The target was a bleomycin resistance protein from Alphaproteobacteria.

Target sequence: MPDDVEPEAVAARLTAAHPQLFTTDMTRSCTFFTQQLGFSIGFLHGDPPFYGQVTRDGICLNLRHVDAMPFTGNIRETDHLLSAYVVVSDVEALYAECRARGAGLHQPLTTQPWDTRDFVVRDPDGNLILFASG

Starting antibody Fv, with the heavy chain (HC) and light chain (LC) each numbered sequentially: VH: EVQLVESGGDLVKPGGSLKLSCAASGFTFSIFMMSWVRQTPDKRLEWVATIISNGGKTYYPDSVKGRFTISRDNAKNTLYLQMSSLKSEDSAMYYCARAAGTTVPALGYWGQGTLVTVSA VL: DIVMTQSPSSLTVTAGEKVTMSCTSSQSLTPSEYTVANLTWYQQKPGQPPKVLIYWTSTRYSGVPDRFTGSGSGTDFTLTISSVQAEDLAVYYCQNPNSGSRTFGGGTKLELK

The two are predicted to dock like this:
């Protein structure tokens, strides 16, 4: 049983961060994260939904509907700009799972000069999400 | 457009010191890993130094470790290479290079180079 | 340290010919079945700095023509030019940017008859 009440609060602590990803199509984005990346829907807000969250293993990514992406050109693709960096307990196993699910890869699994292994998927809205070993 | 402009190459005597600079423009300098690569007169390419985006870690081959120091000033969009205890084998064209992406270490952009000659 | 060895050191071919050059590493660059080597190819034309052609073994950099193809795994990597053009006269270098040595190969010089 968890304790009912904290005895005192000494200082504020940061407890979570949820990156916010933009999408022009909430249904398409949710389908990608659930089908290709094995996330579950955490919540959807609005009718039709304009804000929501996908979650997996305690990791949360927020989805925000926009009428048009706020980026011009293909700068995210050409400079490899990430929307999120996700640390993974077994990045090779996740990579194999994502490939089996048909996820679009921006970067294949490779070893970085700083000794992490990572890969990058591209979602349907051009968001780049990196998954890395811890 | 991405531009990298090296300066500071000169003729120096063995044992001397020299500081190279690379002025960067056309991209957000502070988020990319930067490197120095040299090309010796026989056209061989040799990696010299790499620095991560925030300057917190640097990497060198054994041939220059302890003699060369890479640094960056992200407020001035400038990369540096401090060279000391120079040897004749350090004579080369020195290139400033930017990683192709924030997590893509391939050297996607190169400057025109600055020439360093070490001779008595 | 990982040594990168390129062969041949030079090639002379006729425009339109297919050209293949190799790059061999002293240790495997693919430690697991799923890993793609961060093996990179550069082109250096006379009087110019090098420029990237291929990274992640086979991914063409933006603006690189389809005639350039990279392949390989383990210790053996290949750059192929399917139909050489005059503008392809250059020295081609491979590199493993991941190692502490980040070594380049010695280069393959491509010349036209």
């Amino acid at each position: 049983m968890p304790d009912d009440v904290e005895p005192e609060a000494v200082a504020a602590r940061l407890t979570a961060a949820h990156p916010q990803l933009f999408t022009t199509d909430m249904t398409r984005s949710c389908t990608f994260f659930t089908q290709q990346l094995g996330f579950s829907i955490g919540f959807l807000h609005g009718d039709p939904p304009f804000y929501g969250q996908v979650t997996r293993d305690g990791i949360c990514l927020n989805l925000r509907h926009v009428d048009a992406m706020p980026f011009t050109g293909n700068i995210r693709e050409t400079d490899h700009l990430l929307s999120a960096y996700v640390v993974v307990s077994d990045v090779e196993a996740l990579y194999a799972e994502c490939r089996a699910r048909g996820a679009g890869l921006h970067q294949p699994l490779t070893t970085q000069p700083w000794d992490t292994r990572d890969f990058v998927v591209r979602d349907p809205d051009g968001n780049l999400i990196l998954f890395a070993s811890g | 457009e991405v531009q990298l402009v090296e300066s500071g190459g000169d003729l120096v005597k063995p044992g001397g010191s020299l500081k190279l600079s690379c002025a960067a423009s056309g991209f957000t300098f502070s988020i990319f890993m930067m490197s120095w690569v040299r090309q010796t007169p026989d056209k061989r390419l040799e990696w010299v130094a790499t620095i991560i985006s925030n300057g917190g870690k640097t990497y060198y081959p054994d041939s220059v470790k302890g003699r060369f120091t890479i640094s960056r000033d992200n407020a001035k969009n400038t990369l540096y290479l401090q060279m000391s205890s120079l040897k004749s084998e350090d004579s080369a064209m020195y290139y400033c290079a930017r990683a192709a992406g924030t997590t893509v270490p391939a050297l996607g952009y190169w400057g025109q180079g600055t020439l360093v000659t070490v001779s008595a | 340290d990982i040594v990168m060895t390129q062969s041949p050191s030079s090639l002379t071919v006729t425009a339109g010919e297919k050209v293949t050059m190799s790059c061999t590493s002293s240790q495997s660059l693919t430690p697991s079945e799923y890993t793609v080597a961060n093996l990179t190819w550069y082109q250096q034309k006379p009087g110019q700095p090098p420029k990237v052609l291929i990274y992640w073994t086979s991914t063409r950099y933006s603006g690189v023509p389809d005639r350039f193809t990279g392949s390989g795994s383990g210790t053996d990597f290949t750059l192929t030019i399917s139909s050489v053009q005059a503008e392809d006269l250059a020295v081609y270098y491979c590199q493993n940017p991941n190692s502490g040595s980040r070594t380049f190969g010695g280069g393959t010089k491509l010349e036209l008859k």

All structures and binding outcomes here came from computation, and none was measured.

Step 1 combined HC G101N, HC T103S and LC R102K. According to the prediction, this variant bound far worse than the parent sequence, here the starting design. HC T103, in CDR-H3, had made a backbone hydrogen bond to target Q112 and rested against W114 and L130, where serine would lack its methyl group. HC G101 had only grazed target D79 and H80, and LC R102 target P113. The variant could not be placed reliably, so its contacts were unknown.

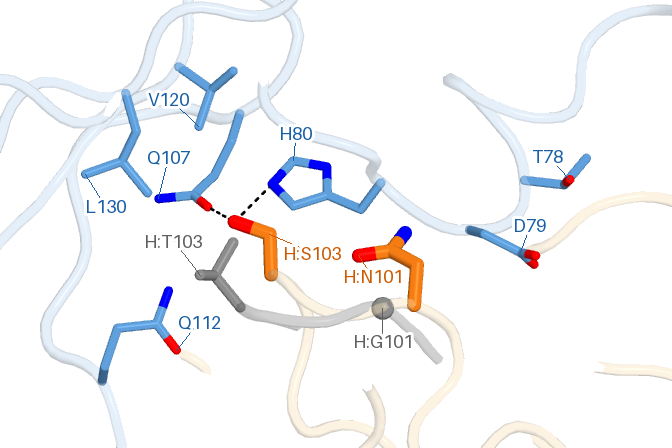
HC T103S and G101N near target D79, H80, Q112 and L130, with old side chains gray, new ones orange and target residues blue. These views use one predicted model apiece and draw its polar contacts as dashes; only those that persist from model to model count as bonds in the text.

With HC F32L, HC Y59W and LC Y34M in step 2, predicted binding fell sharply. HC F32 had leaned on target D79 and LC Y34 on the helix residues E92 and Y95, while HC Y59 had no consistent contact. Losing those flat aromatic surfaces may have mattered, but no dependable complex emerged.

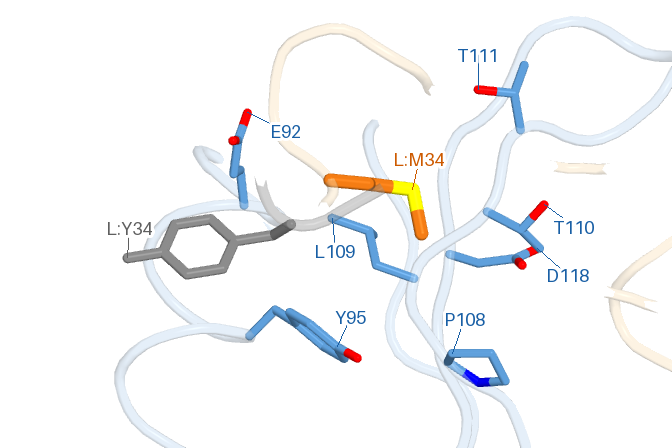
LC Y34M, overlaid on the parent pose, near target E92 and Y95.

The step 3 variant, HC A100E, HC T103G and LC N38E, was expected to bind much less tightly than the parent sequence. Its binding mode was uncertain. HC A100 had sat beside target T78, D79 and H80, where glutamate could be repelled by the aspartate. Glycine removed the HC T103 side chain, and LC N38 had lightly touched target T110 and T111.

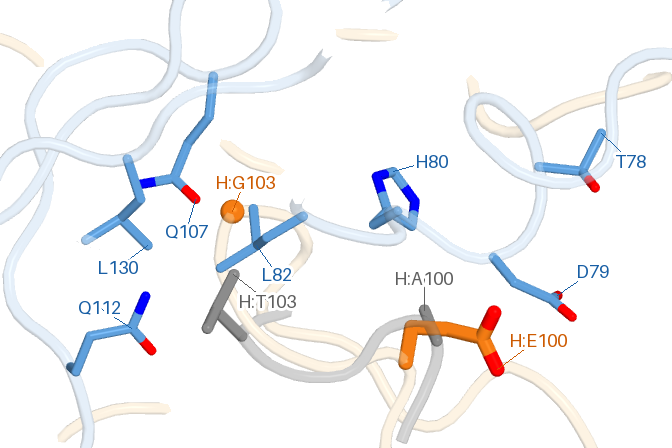
HC T103G and A100E, overlaid on the parent pose, near target D79, H80 and L130.

In step 4, HC A100L, HC V104P and LC N98D gave a variant predicted to bind far worse, with no trustworthy pose. HC V104 had lain against target H80, and proline could have distorted CDR-H3 there. LC N98 had hydrogen-bonded to the backbone of target T111, and aspartate lacks its donor group. Leucine also added bulk at HC 100.

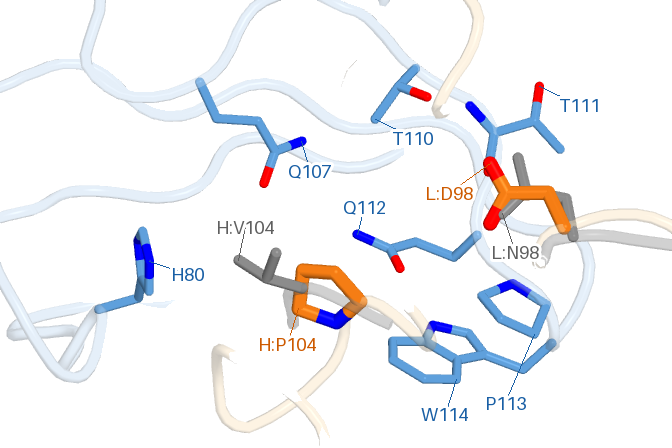
LC N98D and HC V104P, overlaid on the parent pose, near target H80 and T111.

Step 5 introduced LC Y34F, N38M and R102Y, and modelled binding dropped steeply. Phenylalanine kept the ring that had met target E92 and Y95, while methionine removed a polar amide beside target T110 and T111. Tyrosine offered a ring near target P113. Without a settled structure, these effects could not be separated.

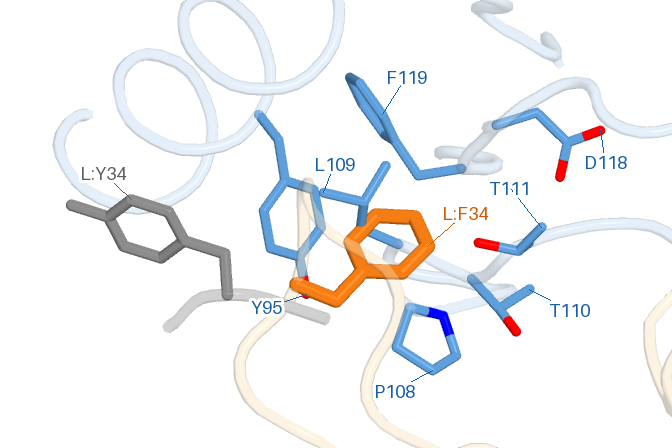
LC Y34F, overlaid on the parent pose, near target Y95 and P108.

With HC G101R, LC W56T and LC R102V, the step 6 variant was expected to bind far more weakly, and its position was unresolved. LC W56, in CDR-L2, had covered target H106, Q107 and P108, a surface threonine is probably too small to span. The other two positions had made only glancing contacts.

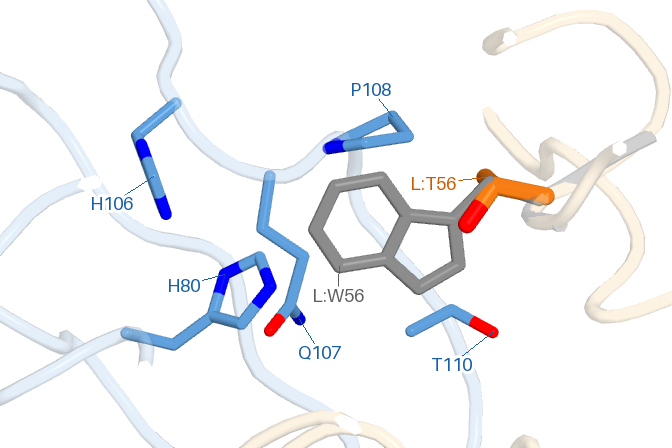
LC W56T, overlaid on the parent pose, near target H106, Q107 and P108.

Step 7 tried HC I31D, HC A99G and LC T35V, which by the prediction bound far worse than the parent sequence. HC I31 had brushed target L81, HC A99 had no regular partner, and LC T35 had rested on target T110. No reliable pose resulted, and these modest contacts did not explain so large a loss.

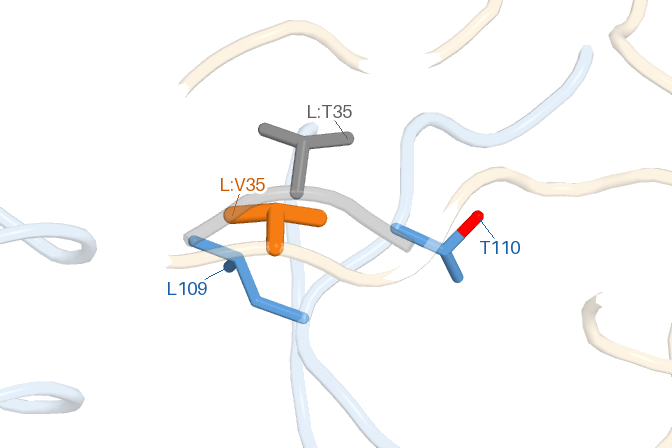
LC T35V, overlaid on the parent pose, near target L109 and T110.

With LC N38W alone in step 8, predicted binding went down a long way. The asparagine, in CDR-L1, had only skimmed target T110 and T111. The variant had no credible placement, but the result suggested little room for an indole beside this strand.

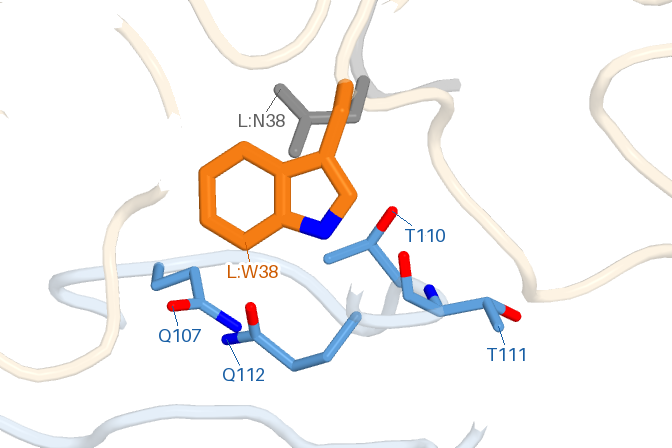
LC N38W near target Q107, T110, T111 and Q112.

The step 9 variant, HC I31T, was expected to bind less tightly than the parent sequence. Isoleucine had been in marginal contact with target L81, and the smaller, more polar threonine may suit that neighbor less well. The uncertain pose left this unconfirmed.

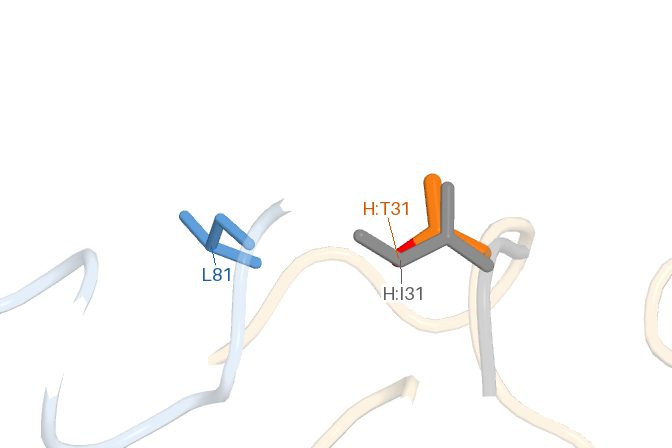
HC I31T, overlaid on the parent pose, near target L81.

Step 10 combined HC Y59R, HC G101H and LC P97G, and the computed result was far weaker binding, without a clear binding mode. HC Y59 had no lasting contact, HC G101 had grazed target D79 and H80, and LC P97 had grazed P113. Removing a glycine and a proline might have altered the shapes of CDR-H3 and CDR-L3.

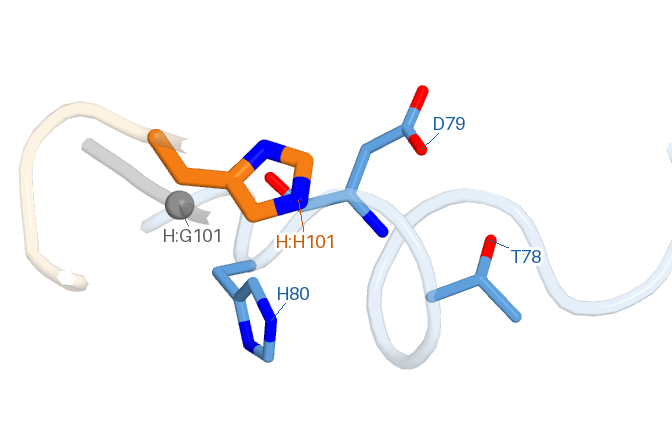
HC G101H near target T78, D79 and H80.

With LC R102W in step 11, predicted binding went up. Arginine had hardly reached target P113, whereas tryptophan packed against it. A broad aromatic face suits a proline ring, which probably explained the gain. The earlier tyrosine here had come with other mutations, so it had not been a clean test of that idea. This variant became the parent sequence.

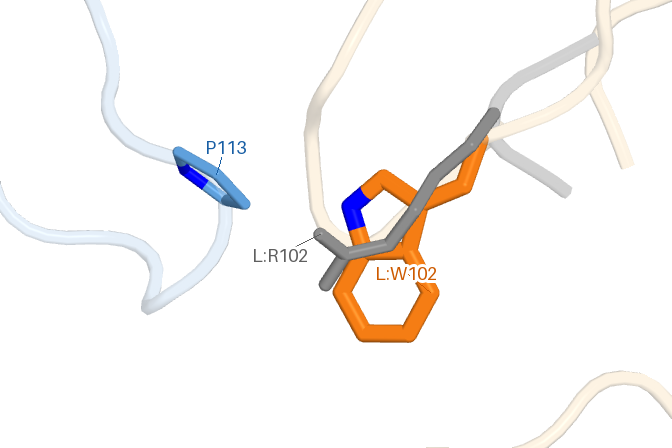
LC R102W beside target P113.

The step 12 variant, LC A37S, P97G and W102N, was expected to bind much less tightly than the new parent sequence. LC P97 and W102 had both pressed on target P113 in that parent, and their replacements kept only faint contact. LC 37 stayed at the edge of target T110. Elsewhere, LC Y55 lost target H80 and LC W56 lost H106. HC M33 gained target P113, and HC T102 hydrogen-bonded to the backbone of target D79 and H80, but this apparently did not compensate.

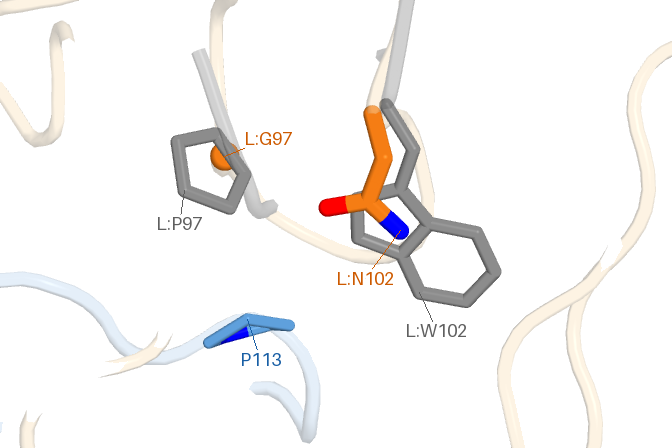
LC P97G and W102N beside target P113.

In step 13, LC T35D, P97L and S99N gave a variant predicted to bind better than the parent sequence. LC T35, which by then hydrogen-bonded to target R117, became an aspartate that formed a salt bridge with it and packed against L109. LC L97 held target P113 more loosely than proline had, and LC N99 lost the serine's backbone hydrogen bond to it. Meanwhile, LC N38 and G100 gained backbone hydrogen bonds to target T110 and D115, respectively. The charge pair was a plausible contributor, though it was not tested alone. All three mutations were carried forward.

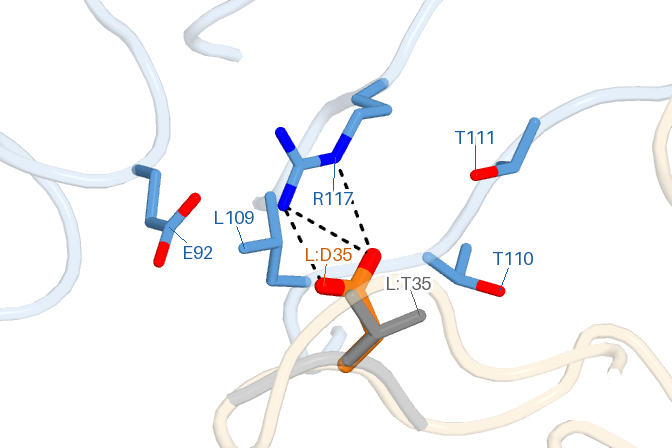
LC T35D near target L109, T110 and R117.

Step 14 made HC R98A, HC G101I and LC L97M, and modelled binding fell heavily, leaving no reliable complex. Alanine could not reproduce the salt bridge from HC R98 to target D79. Isoleucine might also have crowded target D79 and H80 where glycine had fitted. LC L97 had made only light contact with target T111 through P113.

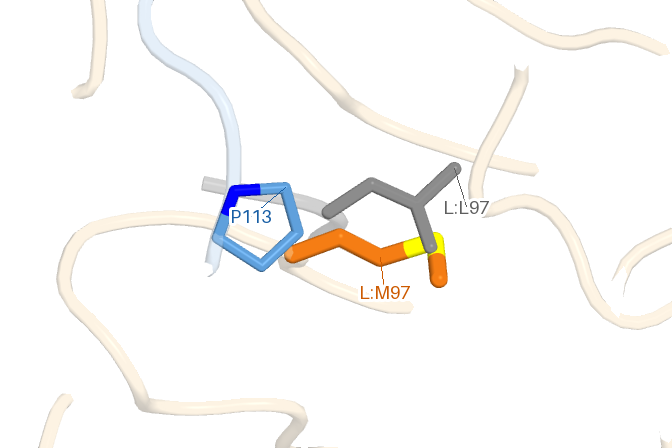
LC L97M beside target P113.

The step 15 variant, LC Y61H, N99S and G100N, was expected to bind more tightly than the parent sequence. LC H61 just reached target T78, where tyrosine had no stable contact. Nearby, LC S62 settled against target T78 and LC W56 extended onto H80. The restored LC S99 and new N100 only brushed target P113, and the glycine's backbone hydrogen bonds to target P113 and D115 disappeared. Closer CDR-L2 packing may have outweighed that loss, although no single mutation could be credited. This became the parent sequence.

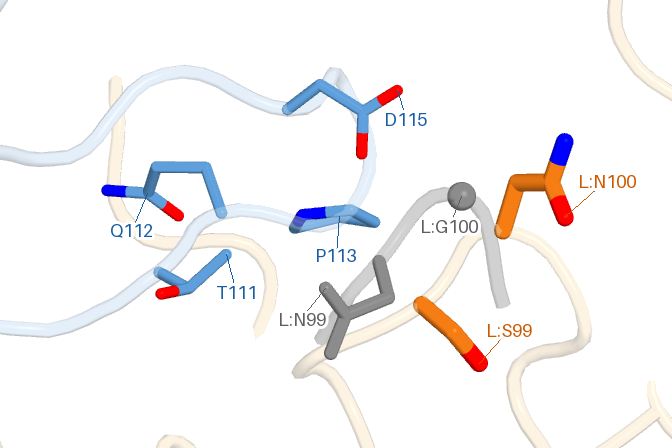
LC G100N and N99S near target P113 and D115.

With LC N38A alone in step 16, predicted binding dropped sharply. In this parent, the asparagine had hydrogen-bonded to target T110 through its backbone, and also to the T111 backbone and to Q112. Alanine kept only slight contact with T110 and T111, despite a new hydrogen bond from LC D35 to target T111. Together with step 8, this suggested a site needing a compact polar side chain.

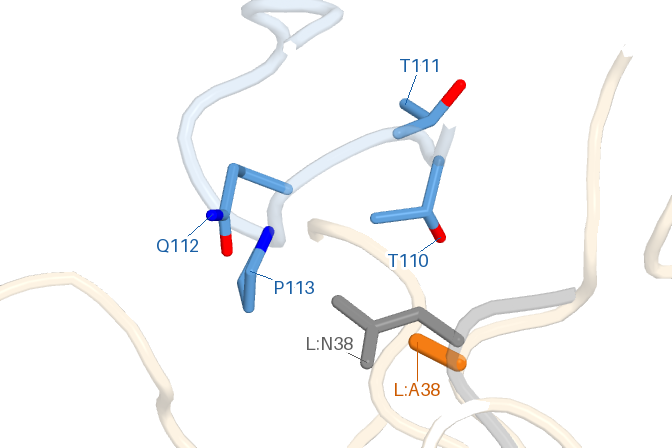
LC N38A near target T110, T111 and Q112.

Step 17 combined HC T103V, LC V36H and LC W56N, and the variant was predicted to bind far worse than the parent sequence. HC V103 kept target L130 and added L82 but lost the backbone hydrogen bond to Q112. LC H36 retained target P108 and the backbone pairing with L109 but lost the bond to T110. LC N56 gave up tryptophan's broad coverage of target H80 and H106 through P108. LC N38 also lost its bond to target T110, and LC Y55 and S62 their packing on H80 and T78. New hydrogen bonds from HC T102 and LC D35 evidently did not make up the difference.

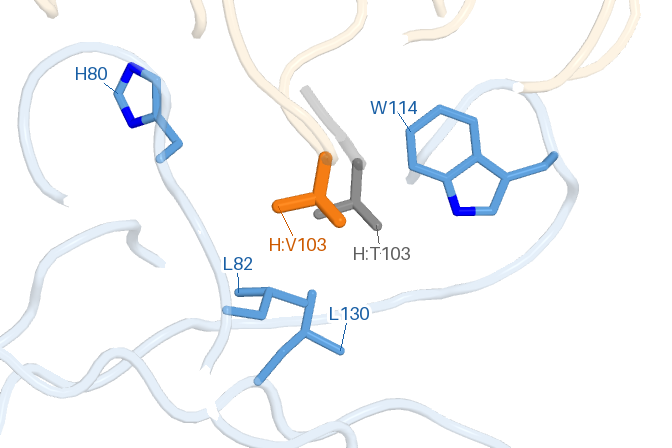
HC T103V near target L82, W114 and L130.

The best design overall came from step 15, with a confidently modelled interface and far better predicted binding than the start. It carried LC T35D, Y61H, P97L, G100N and R102W, with the HC unchanged.

Final sequence: VH: EVQLVESGGDLVKPGGSLKLSCAASGFTFSIFMMSWVRQTPDKRLEWVATIISNGGKTYYPDSVKGRFTISRDNAKNTLYLQMSSLKSEDSAMYYCARAAGTTVPALGYWGQGTLVTVSA VL: DIVMTQSPSSLTVTAGEKVTMSCTSSQSLTPSEYDVANLTWYQQKPGQPPKVLIYWTSTRHSGVPDRFTGSGSGTDFTLTISSVQAEDLAVYYCQNLNSNSWTFGGGTKLELK

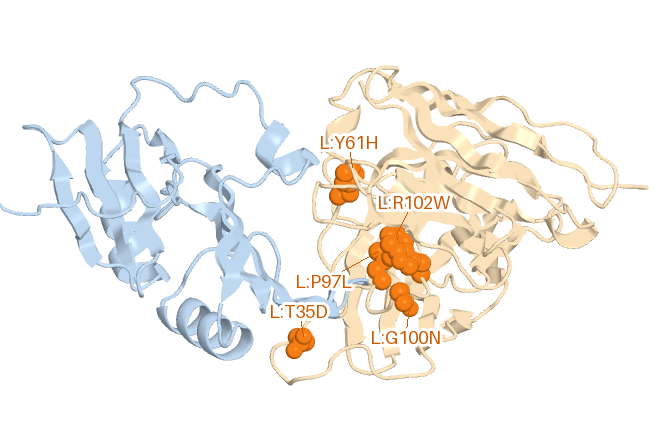
The final complex, with the target pale blue, the binder pale orange and side chains that differ from the start as orange spheres.

The predictions favored a binder that followed target P108 through P113 with hydrogen bonds and flanked it with aromatic packing. Single mutations gave the firmest evidence: tryptophan at LC 102 against target P113, asparagine at LC 38 beside target T110 through Q112 and, less strongly, isoleucine over threonine at HC 31 near target L81.

Support for the rest came from contacts and combined mutations. The favored design paired LC D35 with target R117 and HC R98 with target D79. It placed aromatic rings at LC Y55 and W56 on the target H80 and H106 through P108 surface, at LC Y34 on the helix around target Y95, and at HC F32 on target D79. Compact LC V36 and HC T103 made backbone hydrogen bonds to the target strand, while HC M33 and P105 covered target W114.

The predictions argued against either a bulky ring or a bare methyl at LC 38. Shrinking LC W56, replacing HC T103 and adding a side chain at HC G101 also accompanied large predicted losses every time, though always alongside other mutations.